A tryptophan, with its broad double ring, marks one side of the surface we are looking at. The same site offers a cluster of phenylalanines, a positively charged arginine and a loop with backbone groups available for hydrogen bonding. It belongs to our target, bacterial holo-[acyl-carrier-protein] synthase, and our binder is a nanobody.

Here is the target: MIIGIGVDIIDIKSFTESFNKSKRFRQRVFTENEIAYCESKPNKFQHYAARFAAKEAVMKAIGTGWSKGIQWTQIETINNGKENQQLKNDKRDMNGGKPEIRLSGKTLERSKDMGVDNIHISLSHSETQVIAFVVLENHK

And here is the starting nanobody: QVQLVESGGGLVQAGGSLRLSCAASGFDFDFFAMYWYRQAPGKEREWVAAIGHFNGGAEYADSVKGRFTISRDNAKNTVYLQMNSLKPEDTAVYYCYVYDDGEYWGQGTQVTVSA

A model of the two together, with the target as the first chain:
């Protein structure tokens, strides 16, 4: 059963300008794992923008939670394909694994109260924009 | 410290227009959705309009759709509410709002629409 759906779209140029304007935004919004991942990429601002869009999409999917003690670092995008990196340079395997969402803190508590037992995320981009789409699911 | 300061309220006749401004400081303005709320005497505070982060889309309460326009100027850290075709029922104190690890409200600006 679908419990919630969230979508967010971000203009990469606008995001980059705002990101560079703020010294503290990076550490305030992104986990150390997310920072390390994004900084390892040649198009790092696209990846930062995608992670921000993912956080916003989750907040929208939860609904009333975006204003009640939820912090951006409690919504983490995980890309966990690094175990086999450098064994293949196959472009079809460039995702390094499907992105996943890990929740913590009050955001995790809220998701459990809603009965969420699975979170689906899809990330996509054009030359100018990123989009994150989130589905919250209960298998009951 | 987050600060929100509204201005531009006043007295106007029905059918008239006003433009409200909300000057924001103390947070990374561009990354936050910004909101307008209003509160008429004896009523609860109600949502009026929202604008998403960056150059995000606008959303409106049904009662103001087509008459009000929310916008933002990220260079000036300012949110605007253009109010056209004003009605007496639009009379209220108008508040600017943001959520940034807590709720922050401006002091409000009075809008009075006379018949």
């Amino acid at each position: 059963m679908i419990i919630g759906i969230g979508v967010d779209i971000i203009d990469i140029k606008s995001f980059t300008e705002s990101f560079n304007k703020s010294k503290r935004f990076r550490q305030r919004v992104f986990t150390e794992n997310e920072i390390a991942y994004c900084e390892s990429k040649p198009n790092k601002f696209q990846h930062y923008a995608a992670r921000f869009a993912a956080k916003e999409a989750v907040m929208k999917a939860i609904g009333t939670g975006w204003s009640k003690g939820i912090q951006w670092t409690q919504i983490e995008t995980i890309n966990n394909g690094k175990e086999n990196q450098q064994l293949k340079n196959d472009k079809r395997d460039m995702n390094g694994g499907k992105p996943e969402i890990r929740l913590s803190g009050k955001t995790l508590e809220r998701s459990k109260d809603m009965g969420v037992d699975n979170i689906h995320i899809s990330l996509s981009h054009s030359e100018t924009q990123v989009i994150a789409f989130v589905v919250l699911e209960n298998h009951k | 410290q987050v600060q929100l300061v509204e201005s531009g309220g006043g007295l106007v006749q029905a059918g008239g227009s006003l433009r409200l401004s909300c000057a924001a400081s103390g947070f990374d303005f561009d990354f936050f959705a910004m909101y307008w709320y209003r509160q008429a005497p004896g009523k609860e505070r109600e949502w009026v309009a929202a604008i998403g982060h960056f150059n995000g889309g606008a959303e409106y309460a049904d009662s103001v759709k087509g008459r009000f326009t929310i916008s933002r100027d990220n260079a000036k850290n300012t949110v605007y509410l253009q109010m056209n075709s004003l009605k007496p029922e639009d009379t209220a104190v108008y508040y600017c709002y943001v959520y940034d690890d807590g709720e922050y409200w401006g002091q409000g600006t009075q809008v009075t629409v006379s018949a």

Every structure and every effect on binding that we discuss is computed, not measured. Residues are numbered sequentially along each chain, with no antibody numbering scheme.

At the outset, the binder's first recognition loop, CDR1, sets Phe31 among the target's phenylalanines. From CDR2, Phe54 leans on the same patch and His53 hydrogen-bonds to target Asp8. From CDR3, Tyr99 follows the target loop around Ser67, while Asp100 pairs with target Arg28. Each mutant is made from the best design so far, which we call the template.

## Mutant 1: Asp28Tyr and Phe54Tyr

We begin with Asp28Tyr in CDR1 and Phe54Tyr in CDR2, and the mutant is a far poorer predicted binder. In the template, binder Asp28 hydrogen-bonds to target Ser22 and forms a salt bridge with target Arg28. Binder Phe54 rests against the target's Ile10, Ser14, Phe15, Ser18 and Phe52.

One replacement removes a charge, and the other pushes a hydroxyl toward a largely nonpolar surface. Either could be costly, but the mutant has no reliable modelled placement in which to inspect them. We keep the starting design.

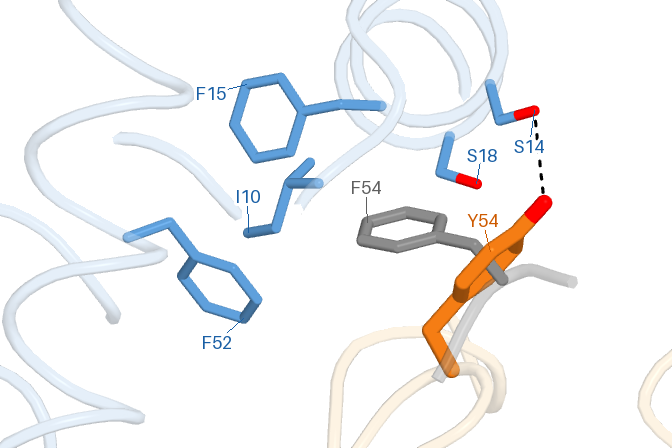
Phe54Tyr is shown with the old side chain in gray, the new one in orange, and target Ile10, Ser14, Phe15, Ser18 and Phe52 in blue. Dashes in these pictures mark polar contacts in a single prediction; only those that persist from model to model count as bonds in the text.

## Mutant 2: Phe31Asn

With Phe31Asn alone in CDR1, the nanobody is predicted to bind much more weakly. The template's Phe31 nestles among target Phe15, Phe19, Phe25 and Phe52, with Ser18 alongside. Asparagine is smaller and polar, and these rings offer its amide little in return for leaving water. That mismatch probably explains why no convincing complex emerges.

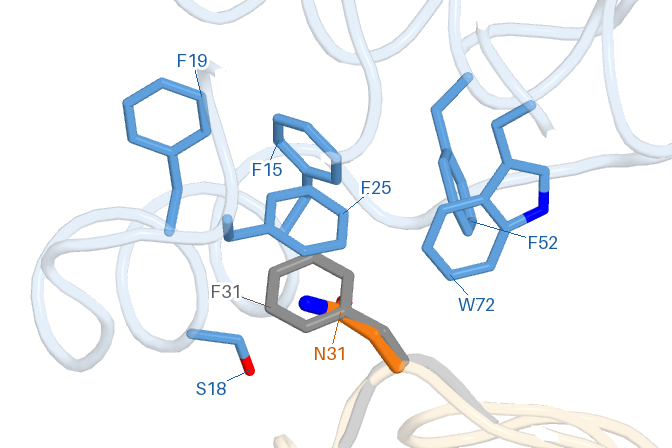
Phe31Asn is laid onto the template's pose, among target Phe15, Phe19, Phe25, Phe52 and Trp72.

## Mutant 3: Tyr35Asn and Asp100Gln

Pairing Tyr35Asn in CDR1 with Asp100Gln in CDR3 gives a better predicted binder. Binder Tyr35 lies against target Trp66, whereas the asparagine has no lasting contact with the target. At position 100, the salt bridge to target Arg28 gives way to a glutamine that lies along the arginine and hydrogen-bonds to it, while its backbone bonds to target Trp72.

It is tempting to credit the glutamine, but the replacements arrive together and this comparison cannot separate them. Both go into the new template.

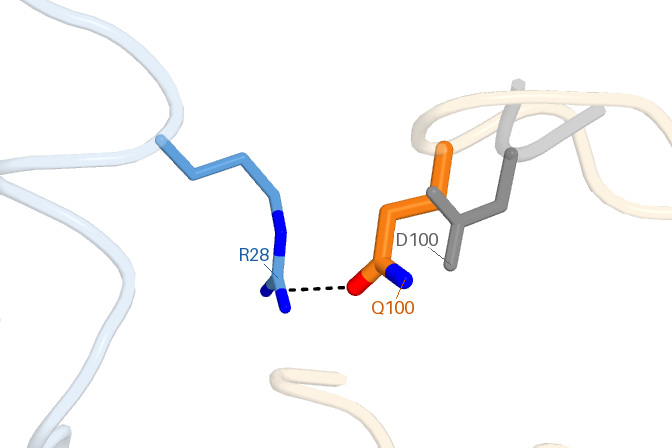
Asp100Gln is shown beside target Arg28.

## Mutant 4: Asp28Glu and Phe54Gly

Next come Asp28Glu in CDR1 and Phe54Gly in CDR2, and predicted binding is far weaker. Glutamate keeps the charge that binder Asp28 presents to target Arg28, but its extra length may spoil the fit there and at Ser22. Glycine removes the ring that now covers target Ser14, Phe15 and Ser18, and it may loosen the loop too. With no dependable structure for the mutant, both explanations stay open.

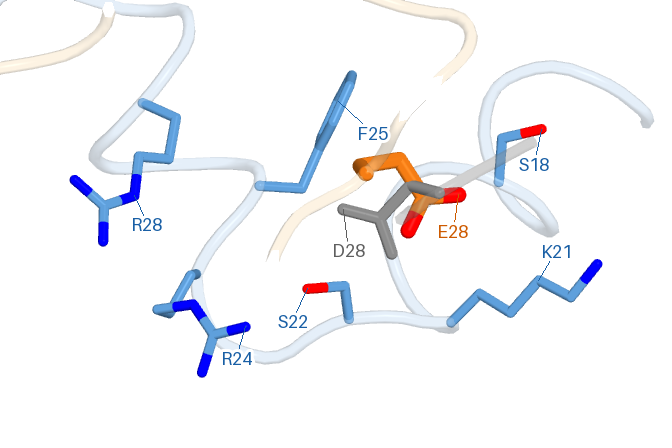
Asp28Glu appears with target Ser18, Lys21, Ser22, Arg24, Phe25 and Arg28.

## Mutant 5: Asn55Ser and Gln100Thr

Asn55Ser in CDR2 and Gln100Thr in CDR3 make a poorer predicted binder. Neither residue at binder position 55 holds a steady contact. The visible change is at 100, where glutamine engages target Arg28 and Trp72 but threonine only grazes the tryptophan. A short, branched side chain plausibly cannot reach the arginine, although an indirect effect from position 55 remains possible.

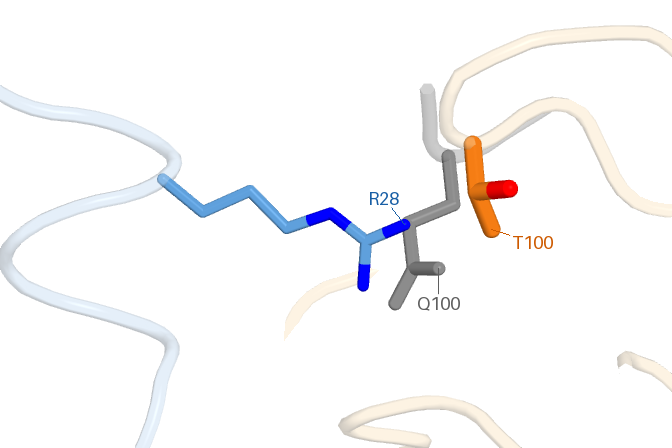
Gln100Thr is drawn next to target Arg28.

## Mutant 6: Asp30Leu and Tyr99Asn

Now take Asp30Leu in CDR1 with Tyr99Asn in CDR3: this mutant is predicted to bind far more weakly. Binder Asp30 hydrogen-bonds to target Ser18, which a leucine side chain cannot do. Binder Tyr99 lies against target Trp66 and Ser67 and bonds to the backbone of Ser67 and Ile70, a reach that asparagine probably lacks. Separate parts of the interface may therefore suffer at once, and the mutant's position on the target is left uncertain.

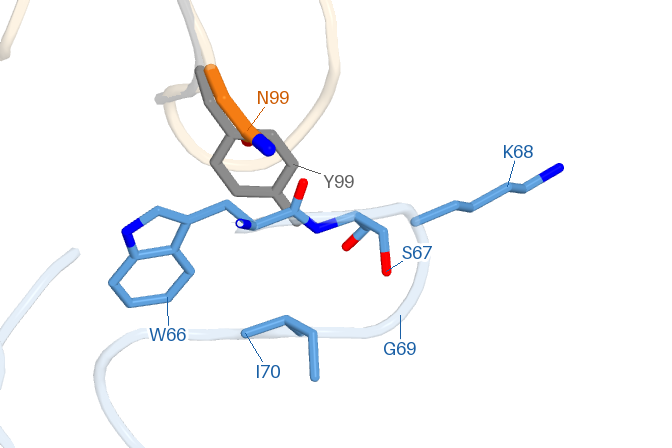
Tyr99Asn is superimposed on the template's pose beside the target stretch from Trp66 to Ile70.

## Mutant 7: Gly26Tyr and Phe31Ser

Gly26Tyr and Phe31Ser, both in CDR1, yield a much poorer predicted binder. Binder Gly26 has no stable contact to lose, though a tyrosine there could alter the loop's shape. Serine at 31 would leave most of the space among the target's phenylalanines unfilled. We have no trustworthy complex to examine, but the result with Phe31Asn makes the missing ring the likelier cause.

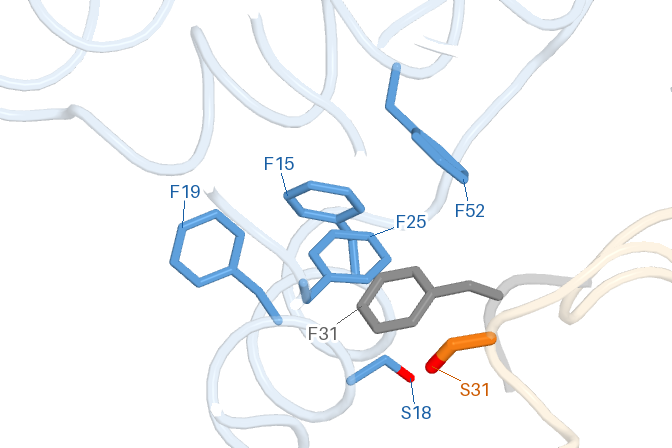
Phe31Ser is shown among target Phe15, Ser18, Phe19, Phe25 and Phe52.

## Mutant 8: Asn35Tyr and Phe54Leu

When Asn35Tyr in CDR1 accompanies Phe54Leu in CDR2, the nanobody is expected to bind much more weakly. No clear binding arrangement is found. Tyrosine at 35 is compatible with a defined interface in the starting design, so suspicion leans toward the leucine. It is hydrophobic, but its branched shape may not match the flat face that binder Phe54 lays against target Ser14, Phe15 and Ser18.

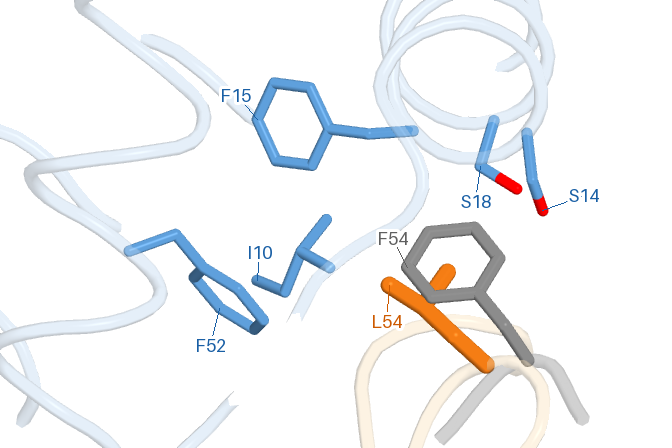
Phe54Leu appears alongside target Ile10, Ser14, Phe15, Ser18 and Phe52.

## Mutant 9: Phe31Tyr and Phe54His

The replacements Phe31Tyr in CDR1 and Phe54His in CDR2 produce a far poorer predicted binder. Both original rings touch target Phe15 and Ser18, and both replacements stay aromatic while adding polar atoms. Burying a hydroxyl or a ring nitrogen without a partner is costly, so aromatic character alone may not satisfy this patch. The mutant cannot be placed reliably, and we cannot divide the loss between the positions.

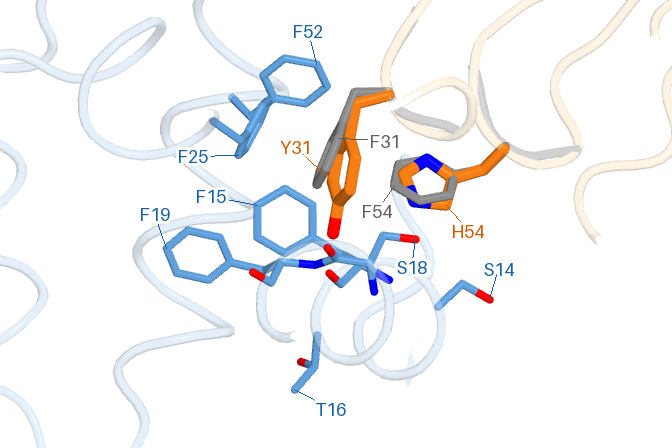
Phe31Tyr and Phe54His are overlaid on the template's pose, near target Ser14, Phe15, Ser18, Phe19, Phe25 and Phe52.

## Mutant 10: Tyr99Arg

The single CDR3 replacement Tyr99Arg is predicted to weaken binding. Where tyrosine fits along the target loop and bonds to its backbone, arginine merely brushes target Lys68, a residue of like charge.

The whole nanobody also shifts. Binder Phe54 gains contact with target Phe52, but binder Gln100 loses its hold on target Arg28 and Trp72. This suggests that the ring at 99 helps position its neighbor as well as making contacts of its own.

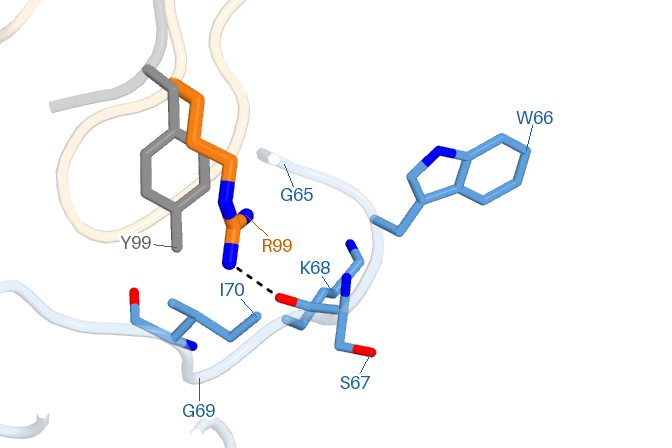
Tyr99Arg is shown by the target stretch from Gly65 to Ile70, including Lys68.

## Mutant 11: Phe31Ile and Gln100Val

Combine Phe31Ile in CDR1 with Gln100Val in CDR3, and we get a much poorer predicted binder. Isoleucine keeps position 31 greasy, but has no ring to set against the target's phenylalanines. Valine lacks the amide with which binder Gln100 bonds to target Arg28. Both losses could matter, and the modelled complex is too uncertain to tell us more.

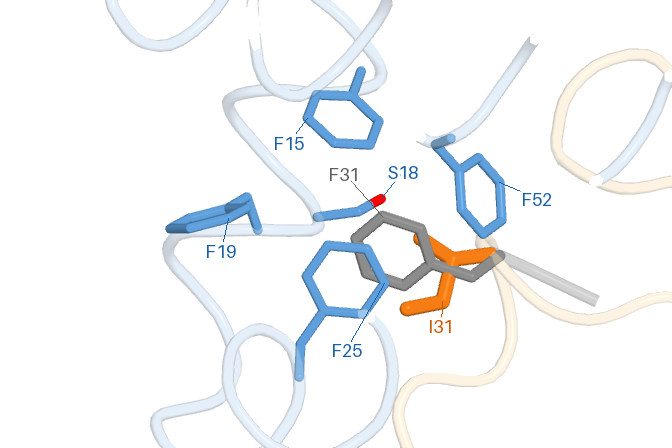
Phe31Ile is drawn with target Phe15, Ser18, Phe19, Phe25 and Phe52.

## Mutant 12: Gly52Ser and Glu103Asp

Carrying Gly52Ser in CDR2 and Glu103Asp in CDR3, this mutant is predicted to bind far more weakly. Neither binder position touches the target consistently in the template, yet the mutant has no settled placement. The contacts do not explain this result. Perhaps glycine permits a backbone shape needed by the binder's adjacent His53 and Phe54, but that is conjecture.

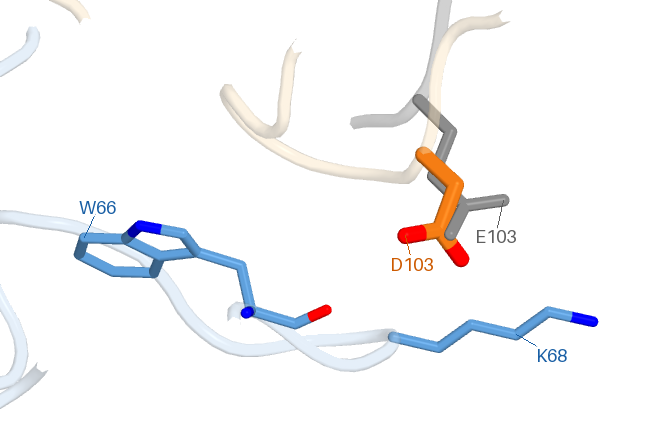
Glu103Asp is shown with target Trp66 and Lys68.

## Mutant 13: Asp28Ser

On its own, Asp28Ser in CDR1 makes a poorer predicted binder. Serine preserves the hydrogen bond to target Ser22 but cannot form the salt bridge to target Arg28. Binder Gln100 loses its contacts with that arginine as well. We might infer that, in this template, the negative charge holds the long arginine side chain where CDR3 can also reach it.

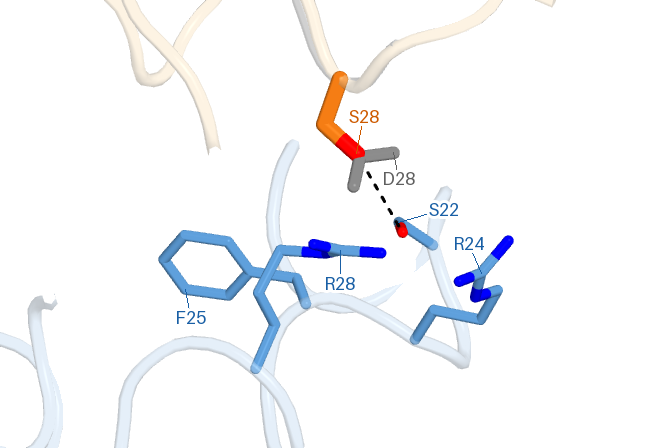
Asp28Ser appears beside target Ser22, Arg24, Phe25 and Arg28.

## Mutant 14: Gln100Asp

Gln100Asp returns this CDR3 position to its starting residue, and the mutant is predicted to bind more tightly. Aspartate trades glutamine's neutral contact with target Arg28 for a salt bridge, and it hydrogen-bonds to target Trp72. Elsewhere, binder Phe32, Tyr99 and Asp101 gain contact with target Phe52, Met59 and Gln71, respectively. Binder His53 loses touch with target Phe52, as does binder Phe54 with target Ser18.

Charge pairing seems to suit this spot, and the mutant becomes the template. Notice that it differs from the start only by Tyr35Asn. That points to the asparagine as the source of the gain in mutant 3, although it has no direct contact to explain why.

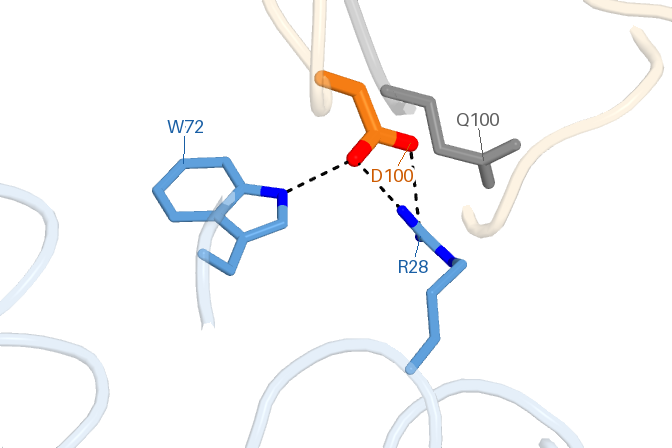
Gln100Asp is shown with target Arg28 and Trp72.

## Mutant 15: Phe31Ala

On this template, Phe31Ala in CDR1 is predicted to weaken binding greatly. Only a methyl group remains where the ring meets target Phe15, Ser18, Phe19, Phe25 and Phe52, and no credible bound structure results. Alanine adds no polar group, so the loss suggests that filling this space matters in itself.

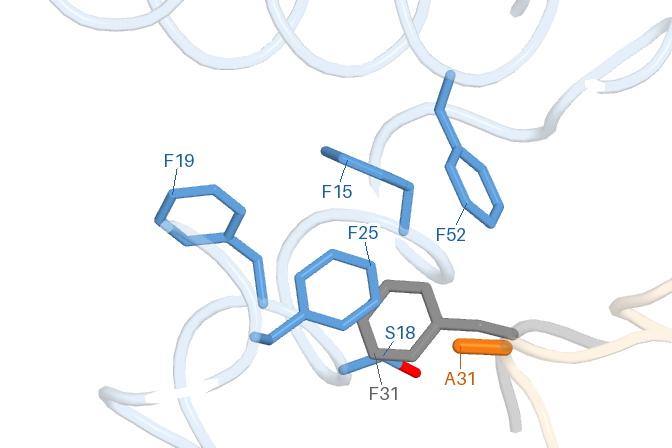
Phe31Ala is drawn among target Phe15, Ser18, Phe19, Phe25 and Phe52.

## Mutant 16: Tyr99Trp and Asp101Asn

Tyr99Trp and Asp101Asn, both in CDR3, give a better predicted binder. The template's Tyr99 touches target Met59 and bonds to the backbone of target Ile70. Tryptophan gives up that bond but spreads across the target's Met59, Ser67, Ile70, Gln71 and Trp72.

At binder position 101, asparagine forfeits a salt bridge to target Arg28, while keeping contact with Gln71 and Trp72 and the hydrogen bond to the Trp72 backbone. The larger ring may outweigh the lost polar contacts, though neither replacement is tested alone. We keep both.

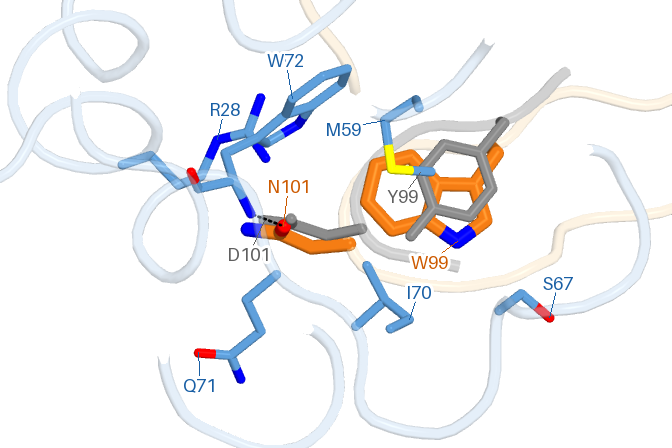
Tyr99Trp and Asp101Asn are shown with target Arg28, Met59, Ser67, Ile70, Gln71 and Trp72.

## What this target wants

Mutant 16 is the best design overall. It carries Tyr35Asn, Tyr99Trp and Asp101Asn, has a confidently modelled interface, and is a far better predicted binder than the start.

Here is its sequence: QVQLVESGGGLVQAGGSLRLSCAASGFDFDFFAMNWYRQAPGKEREWVAAIGHFNGGAEYADSVKGRFTISRDNAKNTVYLQMNSLKPEDTAVYYCYVWDNGEYWGQGTQVTVSA

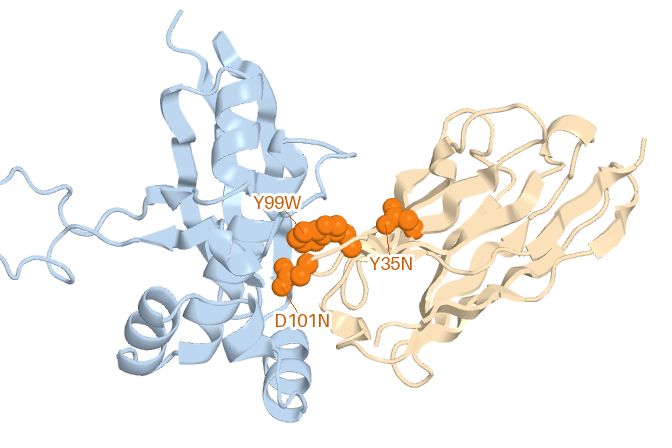
The whole final complex is shown with the target in pale blue, the binder in pale orange, and the side chains from Tyr35Asn, Tyr99Trp and Asp101Asn as orange spheres.

Above all, the predictions favor phenylalanine at binder position 31, within the target's aromatic cluster. They also favor keeping Phe54 against target Ser14 and Phe15, although its replacements are only seen in pairs. Binder Phe32 and His53 add contacts here but are never varied.

Around that core, the predictions favor short acidic side chains. In the final design, binder Asp100 pairs with target Arg28, Asp30 meets target Ser18 and Lys21, and Asp28 bonds to target Ser22. Toward target Met59 and Trp72, they favor a large aromatic at binder position 99, with tryptophan accompanied by Asn101 doing best. At binder position 35, asparagine is preferred to tyrosine.

The changes to avoid, on these predictions, are shrinking, branching or adding polarity at binder positions 31 and 54, removing the charge at 28 or 100, and putting arginine at 99. Binder Gly52 and Glu103 also deserve caution, since even modest replacements there, made together, sharply weaken predicted binding.